The surface this binder covers is a patch where helices and loops of the target meet, with nonpolar side chains lying beside charged ones. The target is a UBC core domain-containing protein from Ecdysozoa, and the binder is a 64-residue minibinder that lays two helices on the patch. All structures and binding outcomes here are computed by a prediction model; no assay has measured them.

Target sequence: MSSQPSSSAVRALSLEYKSLQEEPVEGFRVKLLNEDNLFEWEVAIFGPPDTLYQGGYFKAHMKFPPDYPYSPPSIRFLTKVWHPNVYENGDLCISILHPPVDDPQSGELPCERWNPTQNVRTILLSVISLLNEPNTFSPANVDASVMYRRWRDSQGKDNEYPNIIRKQAQAAKAEAEKEGIIVPTTLEEYCIKSKTKPSSQEPQLDMTDFYDDDYDLDTEDDDQGSVESFADGDDSGNGES

Starting binder, the first parent sequence: MELSLKELIRLQRENIKRIKRKVRKILRNGKLTKSQRFLARLIIREIKKQEKYLEKLERKEKRR

Predicted starting complex, target first:
């Protein structure tokens, strides 16, 4: 019930922020809106090449709750983004950021919603996937969803959707260049990493540090119930690679 | 109301399953564009990080 940040939330965000500064996700850069506040980040998103967003530079505001990572953050685009899953005010509607709700009538699988093992890296990957593959079943922007479907089905005869996005990407690129930011336009530029730390593996997402206070008591246990399978058939179709 | 180590392990396994499902969906699209292939690579790299983290948690649980 308290709205004050917990020490574990501060520790989690500090570790994630440091990790993202040392080893950024390709196509994303993060910084604090104010150096005094770990709970509000600016996220710069570079549009992936070979997508409608190529050449774009989109800013979003990410706000973290005081009990992070037990509750999800929110994301609002500051740059205008015409997209079926982005509200007109910029708020992003994406299942990974929906609170854990045990409601089987919602149509969302519980595993698709927020859980405390998510982190900013997994969120950013979900965001870029959604930009490229909108969810048209439950749009936040109905007009954008209608335009997207019309474009998709038109075989190149209707270009209203891509034209709006291209214009937005061009305007955002111009703004980024005024800030001295080089916006990648080829896949090679998009994937270039600093040569200073090329092979370092994972930044560590050591969530156990956030639960150290609980360790002392977990030794009893229920080890025996190892569940079984999930047999999710691995019919990963492999038509062509 | 903090999660036990066993619950963290369970949630981490579910998260890996979710991420793997995203990759399978991309791969089932048939012919992949360059951008889709790039996305799959990013997601697979994240899967490997999550699996390493899960191994760390599992090792910690075994240290009774």
């Amino acid at each position: 019930m308290s709205s004050q940040p917990s020490s574990s939330a501060v520790r989690a965000l500090s570790l994630e922020y440091k990790s993202l500064q040392e080893e950024p996700v390709e196509g994303f850069r993060v910084k604090l809106l104010n150096e005094d506040n770990l709970f509000e980040w600016e996220v710069a998103i570079f549009g992936p090449p070979d997508t409608l967003y190529q050449g774009g530079y989109f800013k979003a505001h990410m706000k973290f709750p005081p009990d992070y990572p037990y509750s999800p953050p929110s994301i609002r685009f500051l740059t205008k983004v015409w997209h079926p899953n982005v509200y007109e005010n910029g708020d992003l509607c994406i299942s990974i950021l929906h609170p854990p709700v045990d409601d089987p009538q919602s149509g969302e699988l519980p595993c698709e919603r927020w859980n405390p093992t998510q982190n900013v890296r997994t969120i950013l990957l979900s965001v870029i996937s959604l930009l490229n593959e909108p969810n048209t079943f439950s749009p936040a922007n109905v007009d954008a969803s209608v335009m997207y479907r019309r474009w998709r089905d038109s075989q190149g005869k209707d270009n209203e959707y891509p034209n709006i996005i291209r214009k937005q990407a061009q305007a955002a690129k111009a703004e980024a260049e005024k800030e001295g930011i080089i916006v990648p336009t080829t896949l090679e530029e998009y994937c270039i990493k600093s040569k200073t730390k090329p092979s370092s593996q994972e930044p560590q997402l050591d969530m156990t540090d956030f639960y150290d206070d609980d360790y002392d008591l977990d030794t009893e246990d229920d080890d025996q119930g190892s569940v079984e399978s999930f047999a999710d058939g691995d019919d990963s179709g492999n038509g062509e690679s | 109301m903090e999660l036990s180590l066993k619950e963290l392990i369970r949630l981490q396994r579910e998260n890996i399953k979710r991420i793997k499902r995203k990759v399978r969906k991309i791969l089932r699209n048939g012919k992949l564009t360059k951008s889709q292939r790039f996305l799959a690579r990013l997601i697979i790299r994240e899967i490997k990080k999550q699996e390493k983290y899960l191994e760390k948690l599992e090792r910690k649980e075994k240290r009774r």

In this parent, binder Leu3 and Leu11 rest on target Pro116 and Thr117, while binder Phe38 lies against target Leu187, Tyr190 and Cys191. Binder Arg45 forms a salt bridge with target Glu26.

A first mutant carries four mutations: leucine 3 to isoleucine, leucine 11 to phenylalanine, lysine 34 to tyrosine and arginine 64 to phenylalanine. Leu3 sits on target Pro116, Leu11 on Thr117, and Lys34 grazes Asp50 and Leu187; Arg64 has no steady contact. Does the extra nonpolar bulk help?

The mutant is less likely to bind, by the model, and the parent sequence stays. The model finds no placement it trusts, so there are no new contacts to read and no single mutation can be blamed.

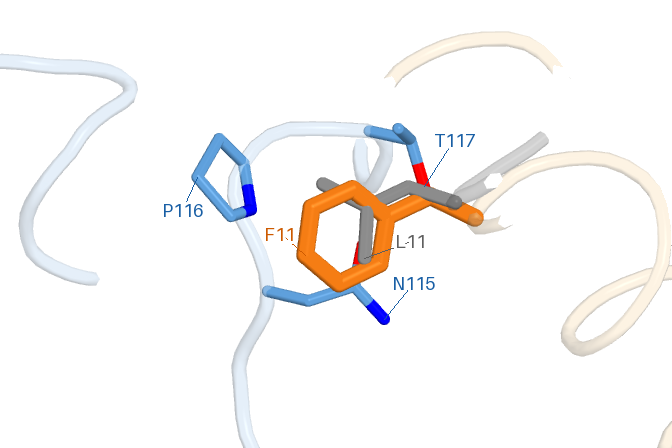
Leucine 11 to phenylalanine, with the old side chain gray, the new one orange and target residues Asn115, Pro116 and Thr117 blue. Here and below, any dashes link polar atoms that lie close in one sampled model; some don't hold up in repeat predictions, and the text doesn't count them.

Next, glutamate 2 becomes glycine, leucine 3 glutamine, arginine 28 tyrosine and isoleucine 43 threonine. In the parent, Glu2 brushes target Tyr70, Leu3 covers Pro116, Ile43 skims Leu125 and Ser129, and Arg28 touches nothing steadily. What follows?

These mutations together are predicted to be damaging, and the parent is kept. Again no trusted placement emerges. Two of the changes replace nonpolar side chains with polar ones, which may weaken the hold on Pro116 and Leu125, but the contacts cannot confirm it.

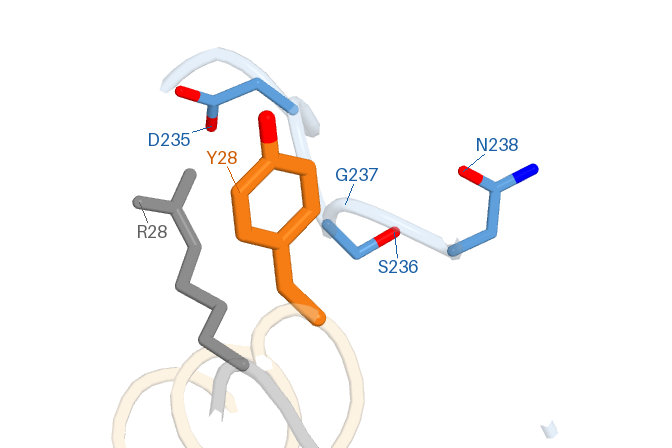
Arginine 28 to tyrosine, with the mutant laid onto the earlier pose and target residues Asp235, Ser236, Gly237 and Asn238 drawn.

Suppose lysine 34, which lightly touches target Asp50 and Leu187, becomes alanine, and lysine 60, which contacts nothing steadily, becomes arginine. Is the lysine at 34 needed?

The pair is predicted to be tolerated, with about the same outcome, and the parent does not change. Ala34 still grazes Asp50 and Leu187, and Arg60 still touches nothing. The pose shifts, and binder Lys49 gains a salt bridge with target Glu23, which perhaps offsets the charge lost at 34.

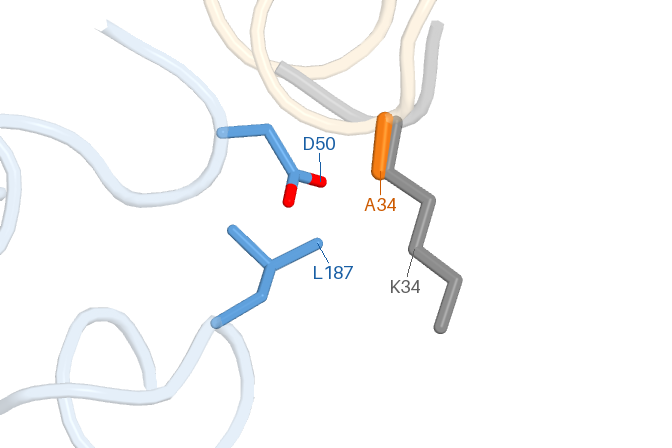
Lysine 34 to alanine, with the old binder laid onto the new pose and target residues Asp50 and Leu187 drawn.

Now take glutamine 12 to asparagine, arginine 18 to asparagine, leucine 27 to glutamate and leucine 39 to aspartate. Gln12 rests on target Thr117. Arg18 hydrogen-bonds to the backbone of Cys111, Glu112 and Arg113, Leu39 sits on Ser129, and Leu27 is free of steady contact. Can shorter or more polar side chains do these jobs?

This mutant is less likely to bind, by the model, so the parent remains. Asn18 keeps only the bond to the backbone of Cys111, Asn12 just grazes Thr117, and Asp39 turns to a hydrogen bond with Asn132. The shorter side chain at 18 probably reaches less of the target, though the other changes may matter as much.

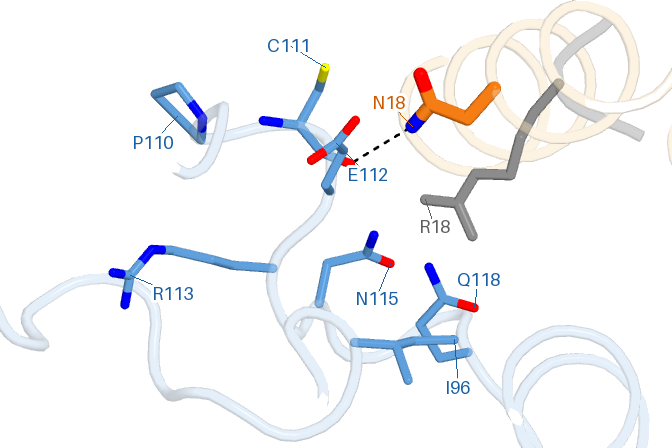
Arginine 18 to asparagine, with target residues Ile96, Pro110, Cys111, Glu112, Arg113, Asn115 and Gln118 drawn.

What if the parent takes leucine 11 to phenylalanine, arginine 18 to glycine, arginine 45 to lysine and arginine 52 to lysine's counterpart in reverse, that is, lysine 52 to arginine? Leu11 lies on target Thr117, Arg18 bonds to the backbone of Cys111, Glu112 and Arg113, Arg45 pairs with Glu26, and residue 52 touches nothing steadily.

The combination is predicted to boost binding by a large margin, and it becomes the parent sequence. Phe11 now covers Asn115, Pro116 and Thr117, while Gly18 only brushes Cys111 and Lys45 only brushes Tyr215. The larger aromatic ring may repay the lost polar contacts, but the four changes are not separated.

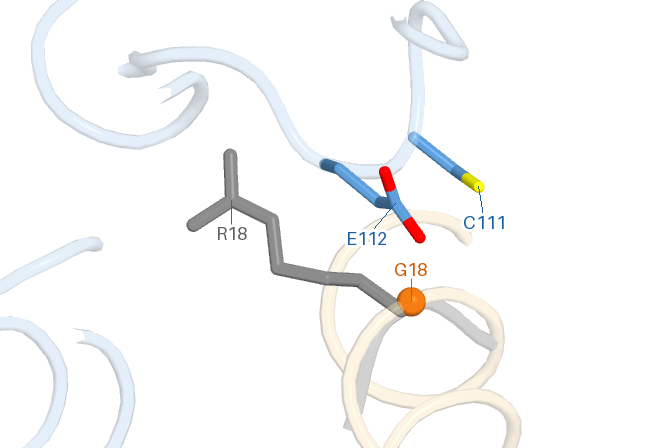
Arginine 18 to glycine, with the old binder laid onto the new pose and target residues Cys111 and Glu112 drawn.

In the new parent, Asn15 hydrogen-bonds to target Asn115, Thr117 and Gln118. What happens when asparagine 15 becomes valine, alongside lysine 56 to methionine at a position without steady contact?

The mutant is more likely to bind, by the model, and replaces the parent. Val15 gives up those bonds and rests on Thr117 and Gln118. The shift brings backbone hydrogen bonds from binder Phe11 to Asn115 and Thr117, and one from Glu14 to the backbone of Cys111. Nonpolar valine may suit this spot beside Phe11 better, as residue 56 stays out of contact.

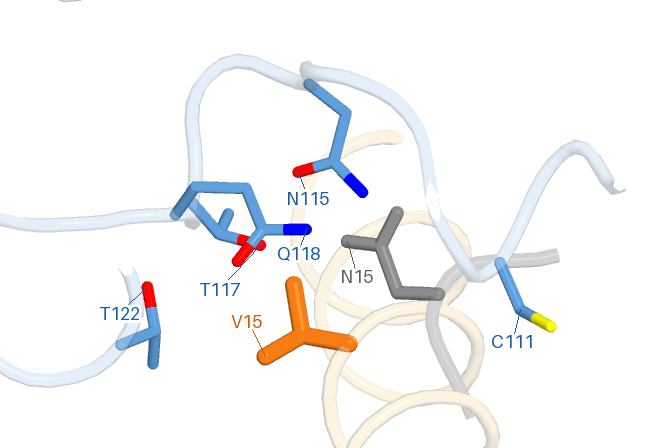
Asparagine 15 to valine, with target residues Cys111, Asn115, Thr117, Gln118 and Thr122 drawn.

Consider isoleucine 44 to proline and glutamine 50 to methionine. Ile44 lies against target Met207 and Phe210; Gln50 grazes Asn119 and Thr122. Both new residues are largely nonpolar, so is the interface preserved?

The pair is predicted to diminish binding severely, and the parent stands. Pro44 keeps Phe210 but loses Met207, while Met50 settles on Thr122. Elsewhere, Arg21 loses its salt bridge with Glu112 and Phe38 leaves Leu187, despite some new contacts. Proline disrupts helices, a likely reason for the wider disturbance.

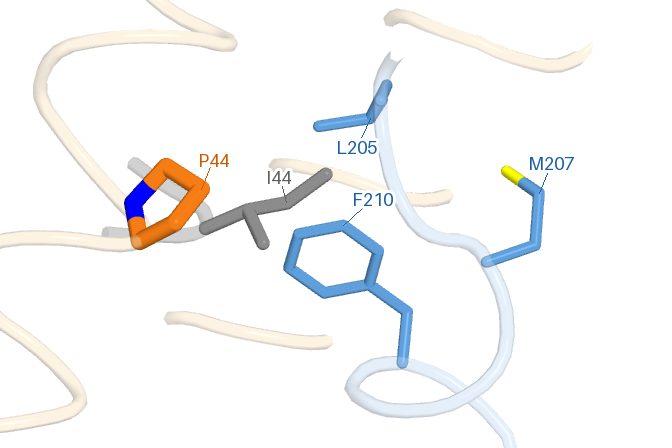
Isoleucine 44 to proline, with target residues Leu205, Met207 and Phe210 drawn.

How much does the binder depend on its lysines? One mutant has lysine 17 to arginine, lysine 20 to glutamate, lysine 49 to alanine and glutamate 51 to aspartate. Lys17 rests on target Cys111, Lys20 on Tyr215, and Lys49 forms a salt bridge with Glu23; Glu51 has no steady contact.

By the model it is far less likely to bind, and the parent is unchanged. The binder adopts a different pose in which residues 17 and 20 lose their contacts and Ala49 merely grazes Arg121. Losing positive charge near Glu23 may contribute, but the changes are not isolated.

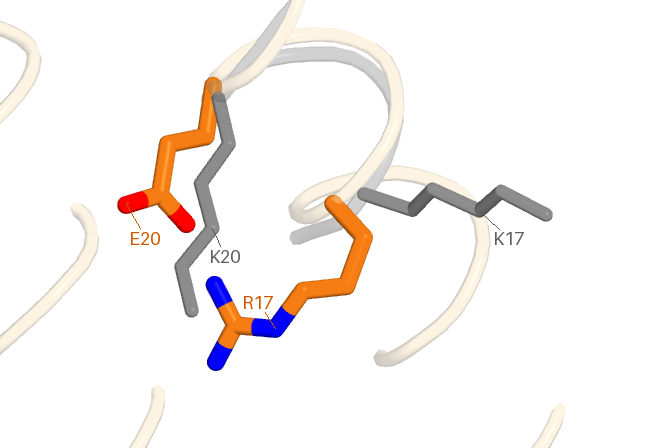
Lysine 17 to arginine and lysine 20 to glutamate, with the old binder laid onto the new pose and no target residue close enough to be drawn.

Lysine 20 to leucine and glutamate 46 to glutamine come next. Lys20 lies on target Tyr215, and Glu46 on Arg121 and Leu125. Can neutral side chains stand in for charged ones?

Together they are predicted to be highly damaging, so the parent stays. The pose is again different: Leu20 has no steady contact, whereas Gln46 rests on Val25 and Leu125 and hydrogen-bonds to Arg121. Glutamine lacks the negative charge that attracts Arg121, which may matter, although the lost lysine could too.

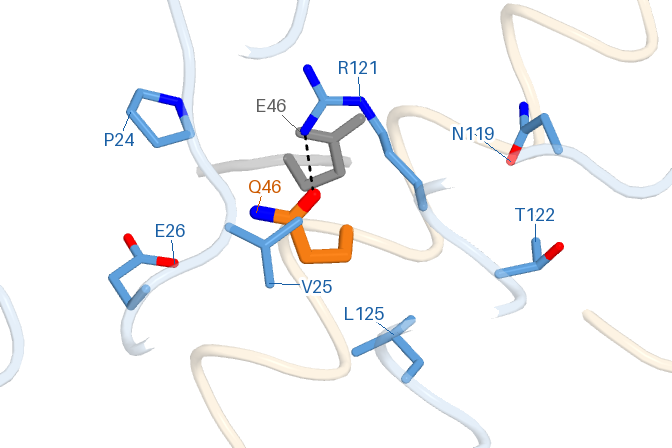
Glutamate 46 to glutamine, with target residues Pro24, Val25, Glu26, Asn119, Arg121, Thr122 and Leu125 drawn.

Phe11 covers target Asn115, Pro116 and Thr117. What if phenylalanine 11 becomes asparagine, with glycine 18 to asparagine, arginine 28 to lysine and lysine 62 to arginine? Gly18 only skims Cys111, and residues 28 and 62 have no steady contact.

Binding is predicted to fall sharply, and the parent is retained. Asn11 barely reaches Thr117, Asn18 makes only glancing contacts, and Glu14 loses its bond to the backbone of Cys111. A small polar side chain probably cannot replace the ring's coverage, even though Ile19, Lys34 and Phe38 gain contacts.

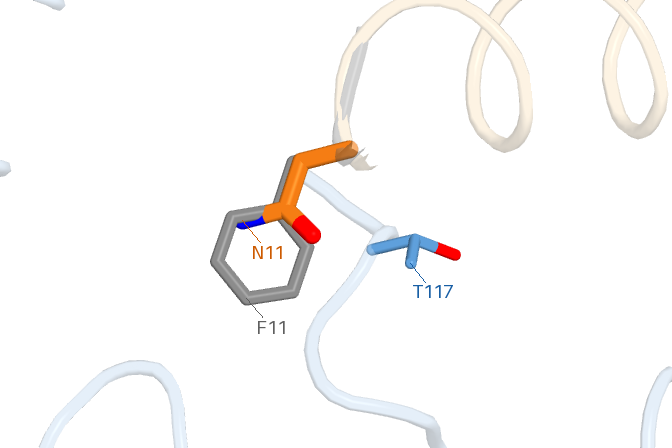
Phenylalanine 11 to asparagine, with the old binder laid onto the new pose and target residue Thr117 drawn.

Another mutant combines glutamate 14 to asparagine, leucine 39 to tyrosine, isoleucine 44 to leucine and lysine 45 to valine. Glu14 bonds to the backbone of target Cys111, Leu39 grazes Ile128 and Ser129, Ile44 covers Met207 and Phe210, and Lys45 pairs with Glu23. Does the larger nonpolar surface compensate for the lost charges?

The mutant is less likely to bind, by the model; the parent holds. Tyr39 sits on Ile128, and Leu44 adds Leu205 to its contacts, but Val45 touches nothing steadily. Valine cannot pair with Glu23, a plausible part of the loss.

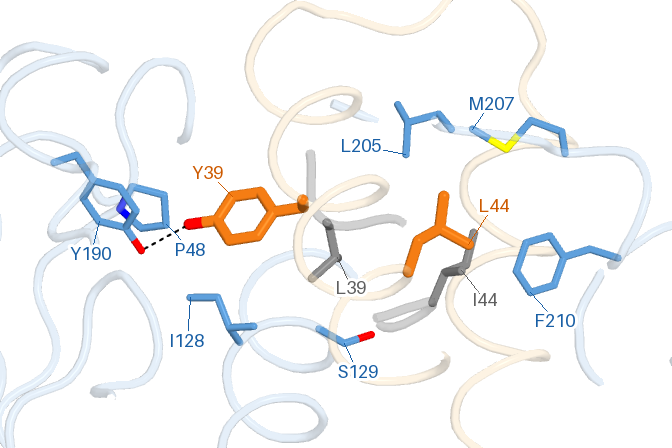
Isoleucine 44 to leucine and leucine 39 to tyrosine, with target residues Pro48, Ile128, Ser129, Tyr190, Leu205, Met207 and Phe210 drawn.

What do aromatic rings offer at the binder's start? Methionine 1 becomes tyrosine, glutamine 12 histidine, glutamine 50 asparagine and glutamate 51 tryptophan. The backbones of Met1 and Gln12 hydrogen-bond to target Tyr70 and Thr117; Gln50 grazes Asn119 and Thr122, and Glu51 is free of steady contact.

The set is predicted to be damaging, and the parent remains. Tyr1 and His12 now rest on Tyr70 and Thr117 instead of bonding to them, Asn50 grazes only Thr122, and Trp51 touches nothing. Phe11 also loses a backbone bond to Thr117. The added rings may disturb this end of the interface.

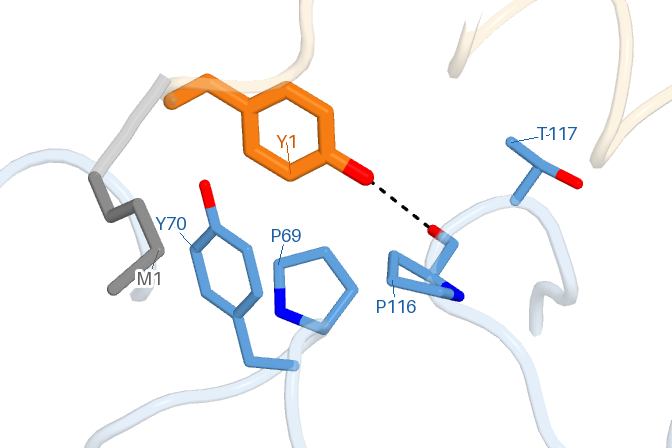
Methionine 1 to tyrosine, with the old binder laid onto the new pose and target residues Pro69, Tyr70, Pro116 and Thr117 drawn.

Now leucine 8 becomes serine, phenylalanine 11 threonine, leucine 42 isoleucine and lysine 45 serine. Leu8 skims target Thr117, Phe11 covers Asn115 to Thr117, Leu42 lies on Val25 and Leu125, and Lys45 pairs with Glu23. Is smaller good enough?

By the model, this mutant is far less likely to bind, and the parent is kept. Thr11 touches only Asn115, Ile42 moves to Glu26, and Ser45 has no steady contact. New salt bridges from Arg41 to Glu26 and from Glu46 to Arg121 do not rescue it. Threonine is probably too small to cover what phenylalanine does.

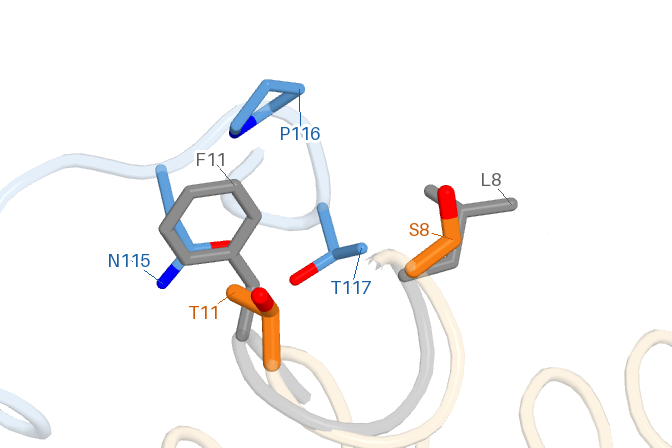
Phenylalanine 11 to threonine and leucine 8 to serine, with target residues Asn115, Pro116 and Thr117 drawn.

Try arginine 13 to lysine, lysine 20 to arginine, lysine 22 to isoleucine and arginine 24 to alanine. Arg13 has no steady contact, Lys20 rests on target Tyr215, Lys22 on Ser126, and Arg24 pairs with Asp216. Which matters more, the charges or the contacts?

The four are predicted to be tolerated, leaving the outcome about level and the parent in place. Arg20 moves to Phe210, Ile22 covers Ser126 and Ser129, and Ala24 loses the salt bridge. New nonpolar contacts, such as binder Leu27 and Leu32 on Met207, may balance that loss.

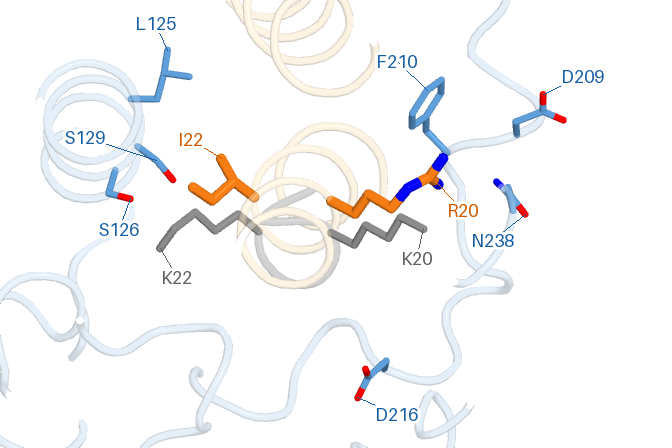
Lysine 20 to arginine and lysine 22 to isoleucine, with target residues Leu125, Ser126, Ser129, Asp209, Phe210, Asp216 and Asn238 drawn.

Only two residues change here: methionine 1 to phenylalanine and leucine 39 to alanine. Met1's backbone bonds to target Tyr70, and Leu39 lightly touches Ile128 and Ser129. Are such modest contacts expendable?

The pair is predicted to diminish binding greatly, so the parent stands. Phe1 lies on Tyr70, but Ala39 loses steady contact, Phe38 leaves Tyr190, and Leu42 leaves Leu125. Alanine may be too small to fill the space at 39, though the change at 1 is not ruled out.

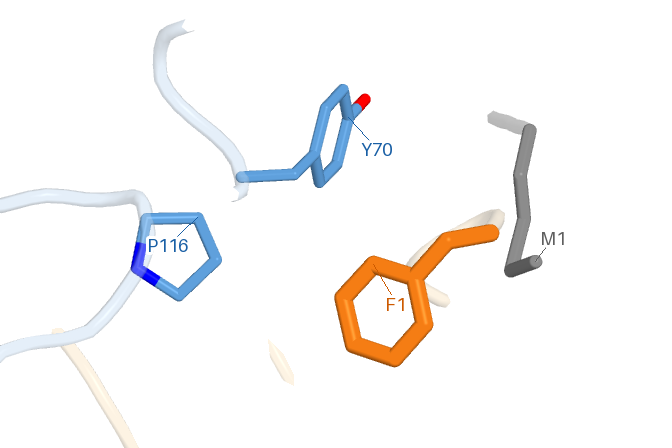
Methionine 1 to phenylalanine, with target residues Tyr70 and Pro116 drawn.

How does the parent respond to lysine 25 to arginine, lysine 34 to glycine, phenylalanine 38 to leucine and lysine 49 to arginine? Lys25 grazes target Glu112, Lys34 grazes Asp50 and Leu187, Phe38 covers Glu26, Leu187, Tyr190 and Cys191, and Lys49 pairs with Glu23.

This mutant is more likely to bind, by the model, and becomes the parent sequence. Leu38 keeps Tyr190 and Cys191, Arg49 keeps its salt bridge and also lies along Arg121, and Arg25 and Gly34 make only light contacts. Leu39 and Leu42 gain contact with Ser129 and Glu26. The smaller leucine may let its neighbors sit closer, but credit belongs to the set.

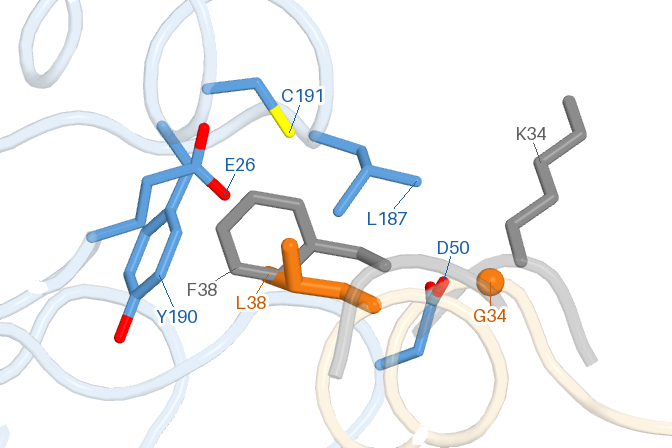
Phenylalanine 38 to leucine and lysine 34 to glycine, with target residues Glu26, Asp50, Leu187, Tyr190 and Cys191 drawn.

Can an aliphatic side chain replace the ring at 11, and a charged one the leucine at 38? The mutations are phenylalanine 11 to isoleucine, leucine 38 to glutamate, isoleucine 43 to leucine and arginine 52 to alanine. Phe11 covers target Asn115, Pro116 and Thr117, Leu38 covers Tyr190 and Cys191, Ile43 rests on Leu125, and Arg52 touches nothing steadily.

The combination is predicted to be severely damaging; the parent stays. Ile11 loses Pro116, Glu38 loses Tyr190 and sits near Glu26, and Leu43 keeps Leu125. Repulsion between the two glutamates is a likely contributor.

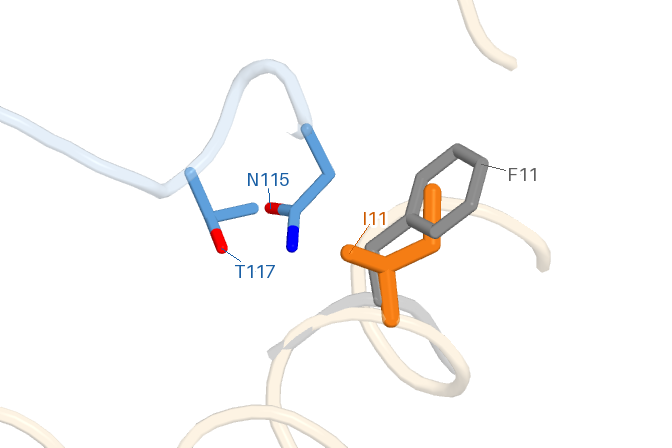
Phenylalanine 11 to isoleucine, with the old binder laid onto the new pose and target residues Asn115 and Thr117 drawn.

Finally for this parent, what do arginine 37 to glutamine and glutamate 55 to arginine do, given that neither old residue has a steady contact?

They are predicted to be tolerated, with no clear change, and the parent is not replaced. Gln37 now grazes target Met207, Arg55 touches nothing, and Gln12 loses its backbone bond to Thr117. Residues at the edge of the interface probably have little influence.

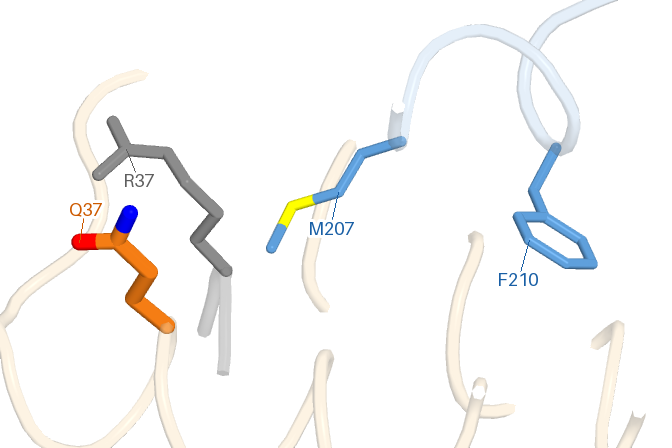
Arginine 37 to glutamine, with target residues Met207 and Phe210 drawn.

The best design overall is therefore the parent that gained arginine 25, glycine 34, leucine 38 and arginine 49. By the model, it is far more likely to bind than the starting binder.

Best design: MELSLKELIRFQREVIKGIKRKVRRILRNGKLTGSQRLLARLIIKEIKRQERYLEMLERKEKRR

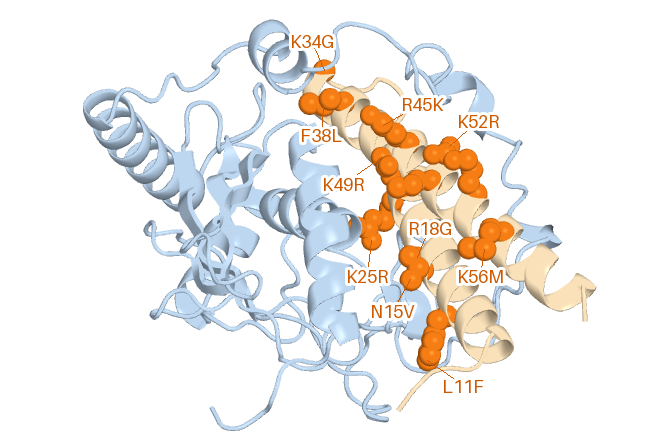
The whole final complex, with the target pale blue, the binder pale orange and the side chains that differ from the start shown as orange spheres.

What does this target want from a binder? The predictions favor a broad nonpolar side chain at binder position 11, against target Asn115, Pro116 and Thr117. Phenylalanine is there in the best design, and asparagine, threonine and isoleucine all appear in much weaker mutants. Yet phenylalanine also appears in the unsuccessful first mutant, so it is not sufficient alone. Valine at 15 suits the neighboring Thr117 and Gln118.

On the second helix, the predictions favor leucine at 38, facing Tyr190 and Cys191, and at 39, facing Ile128 and Ser129. Aspartate, tyrosine and alanine at 39 all come in weaker mutants, as does glutamate at 38. Positions 42, 43 and 44 also carry nonpolar contacts, and proline at 44 is best avoided.

Charge should complement the target: lysine at 45 and arginine at 49 face Glu23, while glutamate at 46 faces Arg121. Neutral replacements at these three positions occur only in weaker mutants, always with other changes. Position 20 seems to accept lysine or arginine, but not glutamate or leucine in the sets tried. Position 34 tolerates small residues, and arginine at 18 is dispensable in the better designs. Because nearly every mutant combines mutations, these are leanings of the model rather than proven rules.